# Edits to a minibinder against phosphatase YniC

Target, phosphatase YniC from Clostridia: MLDLSNCRCIIFDLDGTILDSTQVWAKVDMDFLGRRGIPVSKEYMQEIKTHTFESGSVYTKEKYNLPESTEEIMKEWYDAACKAYTDKVVLKPYAKTFIEQMHNNGLKIVSATSSDRALFEPCLRRNGIYGFFDAFTQTNEVPRGKKFPDVYMKAAGKAGCSVNECIVFEDVLSAAQGAKSGGFTVVAVYDEASADDWPDICRIADYNIRSYSELI

Starting binder: GRYLELKMQLAYTEYRLKVLDRELGAAESAPGGDQERIAEVDESIAWWEAIRDQLQAEIKALE

Predicted starting complex, target first:
Amino acid sequence: MLDLSNCRCIIFDLDGTILDSTQVWAKVDMDFLGRRGIPVSKEYMQEIKTHTFESGSVYTKEKYNLPESTEEIMKEWYDAACKAYTDKVVLKPYAKTFIEQMHNNGLKIVSATSSDRALFEPCLRRNGIYGFFDAFTQTNEVPRGKKFPDVYMKAAGKAGCSVNECIVFEDVLSAAQGAKSGGFTVVAVYDEASADDWPDICRIADYNIRSYSELI
Amino acid sequence: GRYLELKMQLAYTEYRLKVLDRELGAAESAPGGDQERIAEVDESIAWWEAIRDQLQAEIKALE
């Protein structure tokens, strides 16, 4: 049972923890080809993973002899991702209810995310939870990524809370380890994208949930 | 313009790093640990981290 007795602040990861969003970019790739009548091949999906956004646009343009510039291709991919976040991404089940309860109990609610504000803010607004957040911290505000505690410590600081007054919610093993290394209590949140390492995530975390219904 | 292009590339780069973090966790969690796969994923993470760092520096230079 999650112990909230000393908790003043919850620090949420977004993608995969609050947002059901882990498939967005793969779907962007598949829909881009689909709009052009190009079958999605295993070869393409395997190769595109080895490219940056820019070099992937060159590869895609050349492979399919596309008339668009690489800049136009990148823009179309990005706009599709933004539209998916704005129009389609939903919350994890019962996440809104849990956030409302924590807010009503007087807890600060903040984020620690690698996602860009252009993606997450419209998504949170459409899903009706943006207004519950007291602050957002993105990984580009700190020197190191989520395998280190930096982003969680900055998020706690924005909430005016010490580490031991915060609970971090995360869905990825390295991020759970990073938060634990900073002394944070960690709740692991199940996401199918992390199913293969879920047992190890649970071993690292202090608590684990498969649904926010377990906490309401 | 160039600033928006860099932001787009950074957003995708962060996504790729999160995917690779999951792949690393899966490889570490495999029965007996898959050391060859772990090494492959770690190399990929380092490559993408260098790309992220370069993008962040270019963005900062324009701000």

All structures and outcomes described here are computed predictions, and none has been checked by experiment.

## R16E

Would R16E make the binder better?

Prediction: Probably not; it looks far worse. Binder Arg16, on helix 1, rests against target Lys49 and hydrogen-bonds to its backbone. Glutamate cannot donate such a bond, which may explain the loss, although the mutant cannot be placed reliably on the target. The starting binder remains the parent sequence.

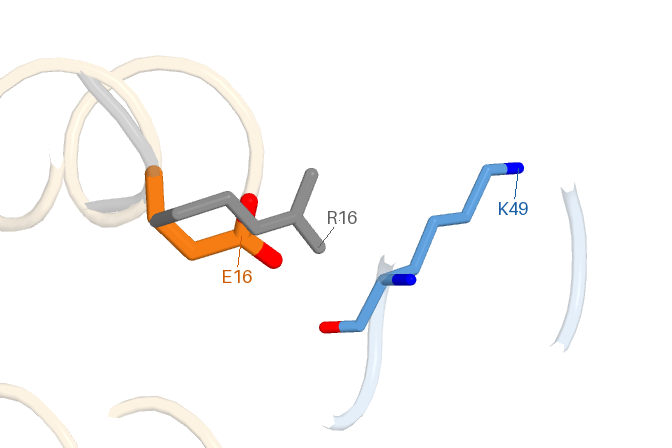
R16E beside target Lys49, with the old side chain gray, the new one orange and the target's residues blue. These views use one predicted model apiece and draw its polar contacts as dashes; the description keeps to bonds found in a majority of the models.

## R16I and I51M

Should I worry that R16I with I51M might wreck binding?

Prediction: Yes, binding is predicted to worsen sharply. Isoleucine cannot reproduce arginine's hydrogen bond to target Lys49, while methionine replaces binder Ile51, a helix 2 residue touching target Thr52. The mutant's placement is uncertain, and neither edit can be blamed alone. Both are dropped.

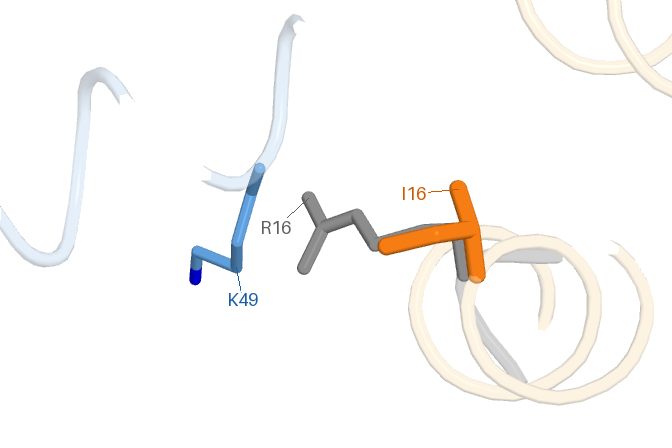
R16I beside target Lys49.

## E14N and R22F

Is the mutant carrying E14N and R22F expected to lose affinity?

Prediction: Yes, modelled affinity falls steeply. On helix 1, binder Asn14 hydrogen-bonds to the backbone of target Ser114, a residue that Glu14 simply touches. Binder Phe22 keeps Arg22's packing against target Thr22, Val172 and Ala193, but loses the salt bridge to Asp171 and the hydrogen bond to Ser194. Those polar losses are a plausible, unproven cause. Neither edit is kept.

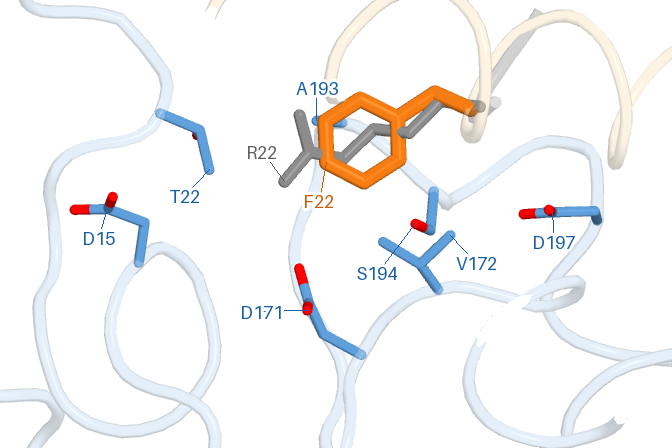
R22F among target Thr22, Asp171, Val172, Ala193 and Ser194.

## Y15I

Should Y15I be considered a gain-of-binding edit?

Prediction: No, it is expected to lose a great deal of binding. Binder Tyr15, on helix 1, lies against target Trp25. A smaller, branched isoleucine probably cannot match that broad aromatic contact, though there is no dependable model of the new complex. Tyr15 stays.

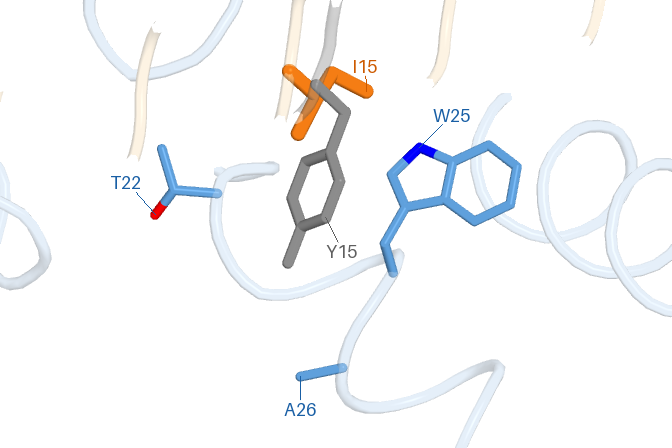
Y15I near target Thr22, Trp25 and Ala26.

## E49D

Is the E49D mutant expected to keep, gain or lose binding?

Prediction: It is expected to keep about the same binding. Binder Glu49, on helix 2, forms a salt bridge with target Lys147, whereas the shorter aspartate finds no lasting partner. The bridge may be dispensable, or offset by a new hydrogen bond from binder Glu14 to target Thr139. The parent sequence is unchanged.

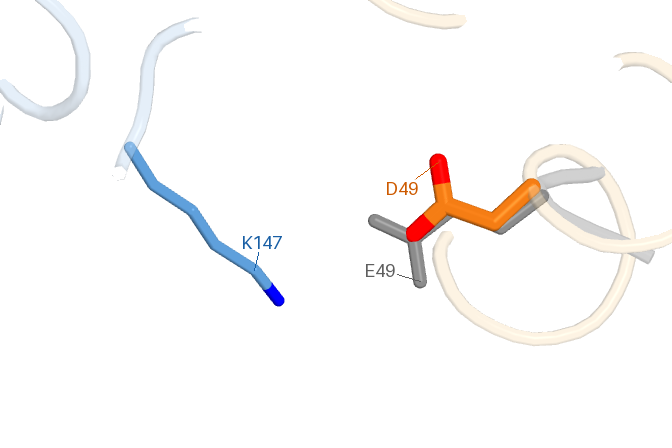
E49D beside target Lys147.

## E14F

Would E14F make the binder better?

Prediction: Probably, yes. Binder Glu14 touches target Ser114, while phenylalanine spreads across Ser114, Ser115, Asp116 and Asn140. Binder Ala11 also settles against target Tyr78, Asp116 and Leu119. Broader packing, with less negative charge near Asp116, seems to outweigh losses that include binder Lys7's salt bridge to that aspartate. E14F joins the parent sequence.

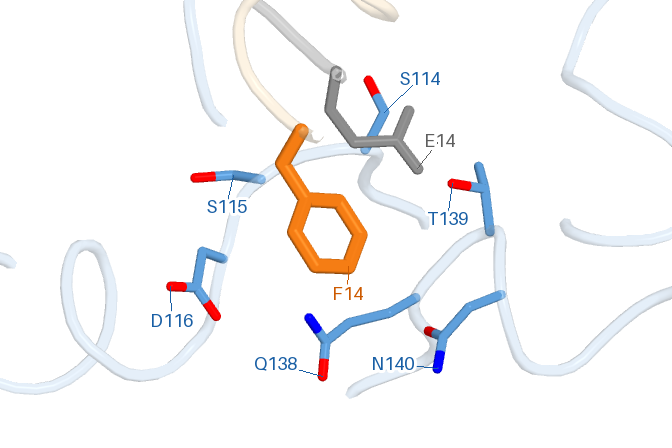
E14F among target Ser114, Ser115, Asp116 and Asn140.

## F14R and R22P

Should I worry that F14R with R22P might spoil binding?

Prediction: Yes, predicted binding is much weaker. Binder Arg14 only grazes the patch that Phe14 covers, and binder Ala11 loses its packing. Binder Pro22 gives up the polar links to target Asp171 and Ser194, and may distort helix 1. Either edit could be responsible, and neither is carried forward.

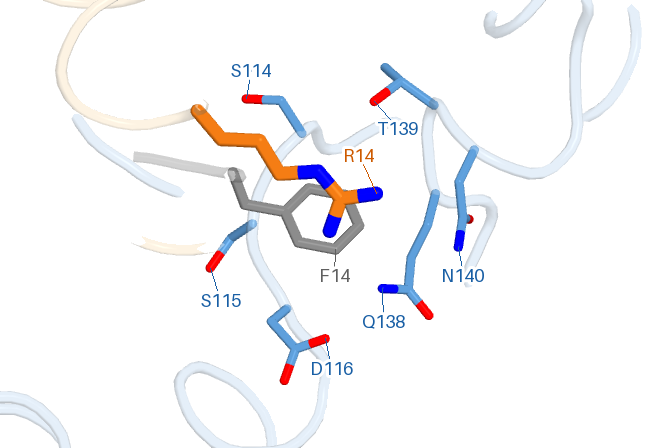
F14R among target Ser114, Ser115, Asp116, Gln138 and Asn140.

## M8F

Is the M8F mutant expected to lose affinity for the target?

Prediction: Yes, the computed loss is large. Binder Met8, on helix 1, nestles among target Phe53, Met74, Lys75 and Tyr78. The mutant has no trustworthy bound arrangement, but a rigid ring may well fit poorly where flexible methionine can adapt. Met8 stays.

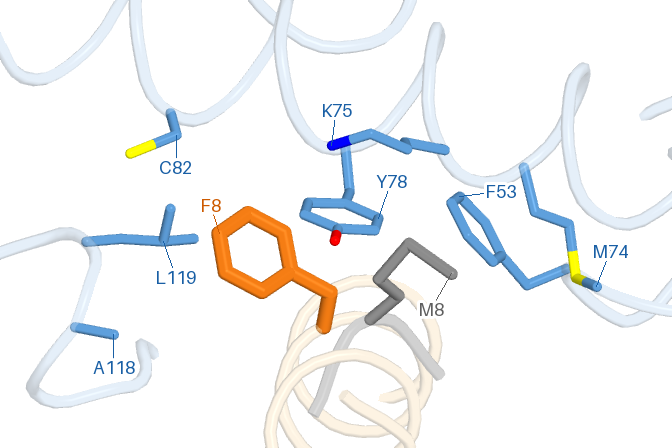
M8F among target Phe53, Met74, Lys75 and Tyr78.

## E49P

Should E49P count as a gain-of-binding edit?

Prediction: No, modelled binding drops sharply. In the current parent sequence, Glu49 only brushes target Gly145, so proline removes little direct contact. Since aspartate is tolerated here, the likelier problem is that proline, lacking a backbone amide hydrogen, disrupts helix 2. The edit is dropped.

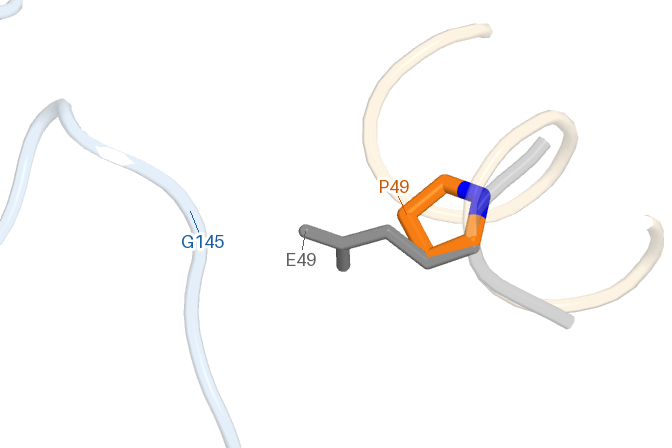
E49P beside target Gly145.

## I51H

Is the I51H mutant expected to keep, gain or lose binding?

Prediction: It is expected to gain binding. Binder Ile51 no longer holds a steady contact in this parent sequence, whereas histidine rests against target Thr52. Its polar ring may suit threonine's partly polar surface. Although binder Ala11 loses touch with target Leu119, I51H is carried forward alongside E14F.

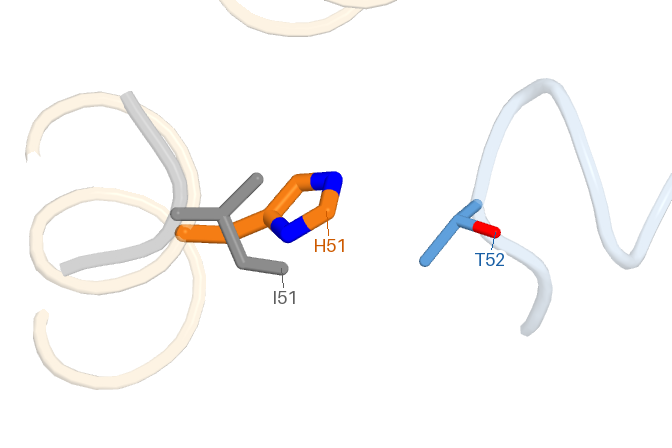
I51H beside target Thr52.

## R16N and R22L

Would R16N with R22L make the binder better?

Prediction: Probably not; it looks worse. Binder Asn16, apparently too short, loses arginine's hold on target Lys49. Binder Leu22 lies against target Val172, Ala193 and Ser194, but lacks Arg22's hydrogen bond to that serine. The two losses cannot be weighed separately, and both arginines stay.

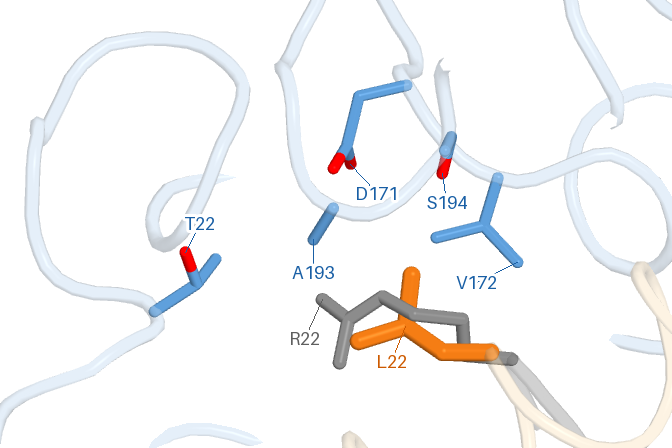
R22L among target Asp171, Val172, Ala193 and Ser194.

## F14W and K18Q

Should I worry that F14W with K18Q might wreck binding?

Prediction: No, predicted binding is about the same. Binder Trp14 covers the same patch as Phe14 and adds target Gln138. On helix 1, binder Gln18 gives up Lys18's salt bridges to target Asp13 and Asp171, but hydrogen-bonds to Asp15 and the Ser114 backbone. Both edits may be neutral, or their effects may cancel. The parent sequence stands.

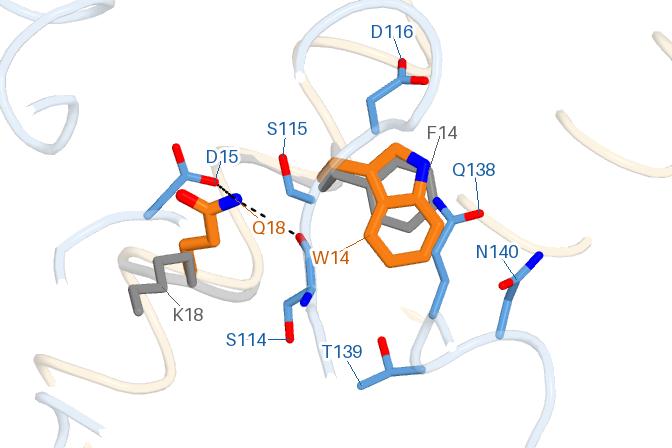
F14W and K18Q near target Asp15, Ser114, Asp116, Gln138 and Asn140.

## E5Y and Q56T

Is the mutant carrying E5Y and Q56T expected to lose affinity?

Prediction: No, it gains modelled affinity. Binder Glu5, early in helix 1, sits near the like charge of target Glu54. Tyrosine hydrogen-bonds to that glutamate and still touches target Met74. On helix 2, binder Thr56 preserves Gln56's hydrogen bond to target Asn140, though not its packing. Relief of repulsion is a plausible explanation, but neither edit is tested alone. Both enter the parent sequence.

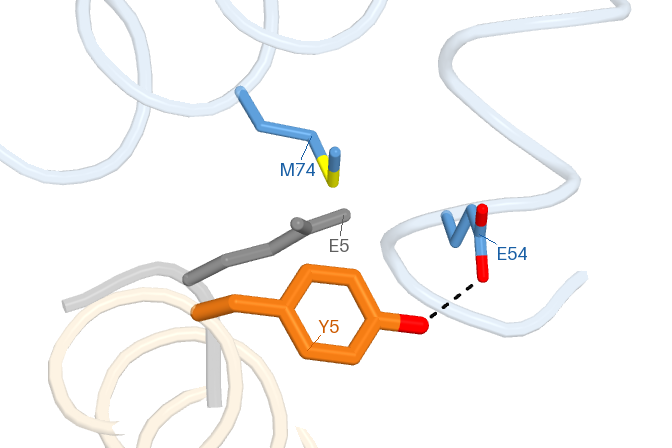
E5Y beside target Glu54 and Met74.

## E28I

Should E28I be considered a gain-of-binding edit?

Prediction: No, its computed effect is neutral. Binder Glu28, late in helix 1, skims target Leu173 and Gln177. Isoleucine makes a nonpolar contact with Leu173, but this apparently adds too little to matter. Glu28 stays.

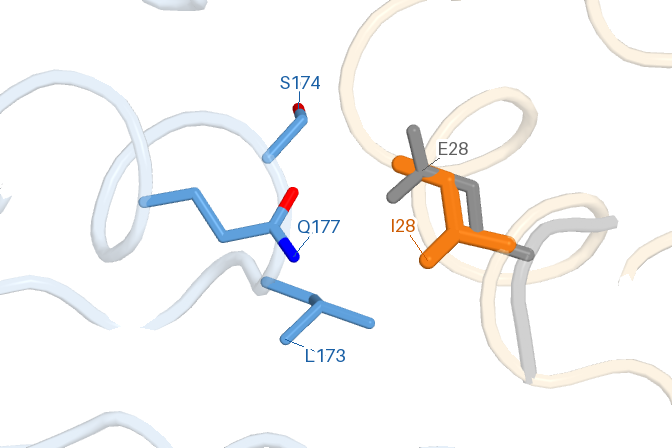
E28I near target Leu173, Ser174 and Gln177.

## Q9M

Is the Q9M mutant expected to keep, gain or lose binding?

Prediction: It is expected to keep it. Binder Gln9, on helix 1, touches target Phe53 and hydrogen-bonds to the Glu54 backbone. Methionine lies against both residues, perhaps making up for the lost bond. The parent sequence is retained.

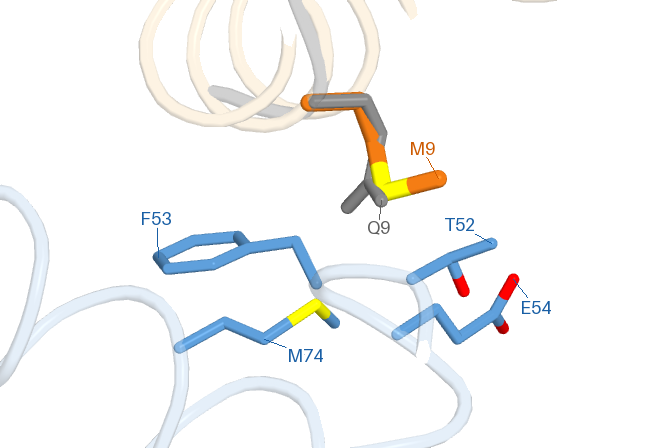
Q9M near target Thr52, Phe53, Glu54 and Met74.

## The design with E5Y, E14F, I51H and Q56T

The best design overall, predicted to be far better than the starting binder, is: GRYLYLKMQLAYTFYRLKVLDRELGAAESAPGGDQERIAEVDESIAWWEAHRDQLTAEIKALE

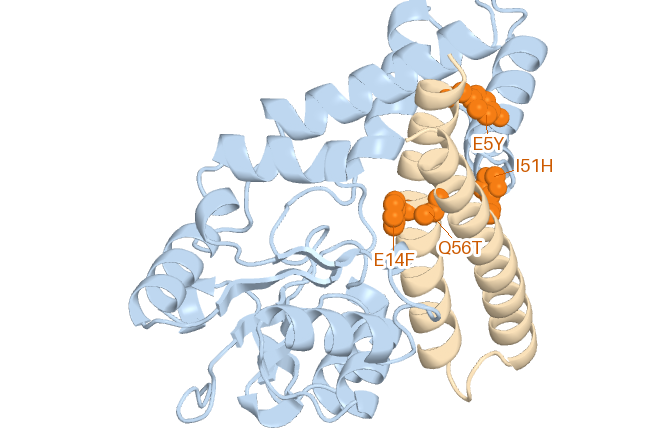
The whole complex, with the target pale blue, the binder pale orange and the side chains that differ from the start as orange spheres.

## What YniC wants from a binder

The predictions favor an interface carried mainly by helix 1: flexible Met8 between target Phe53 and Tyr78, aromatic Tyr15 against target Trp25, and an aromatic ring at binder position 14 over target Ser114 to Asp116. They also favor Arg16 reaching the target Lys49 backbone and Arg22 near target Asp171, although position 22 is only ever changed alongside another. Binder Lys18 pairs with target aspartates, but glutamine is tolerated there together with Trp14.

On helix 2, the predictions favor histidine at position 51, even though its contact with target Thr52 does not persist in the final model. Binder Tyr5 and Thr56 are favored as a pair, hydrogen-bonding to target Glu54 and Asn140 respectively.

The models argue against proline within the helices, phenylalanine at binder position 8, isoleucine at 15, and replacing Arg16 or Arg22. Swapping in nonpolar side chains at 9 or 28 brings no predicted benefit.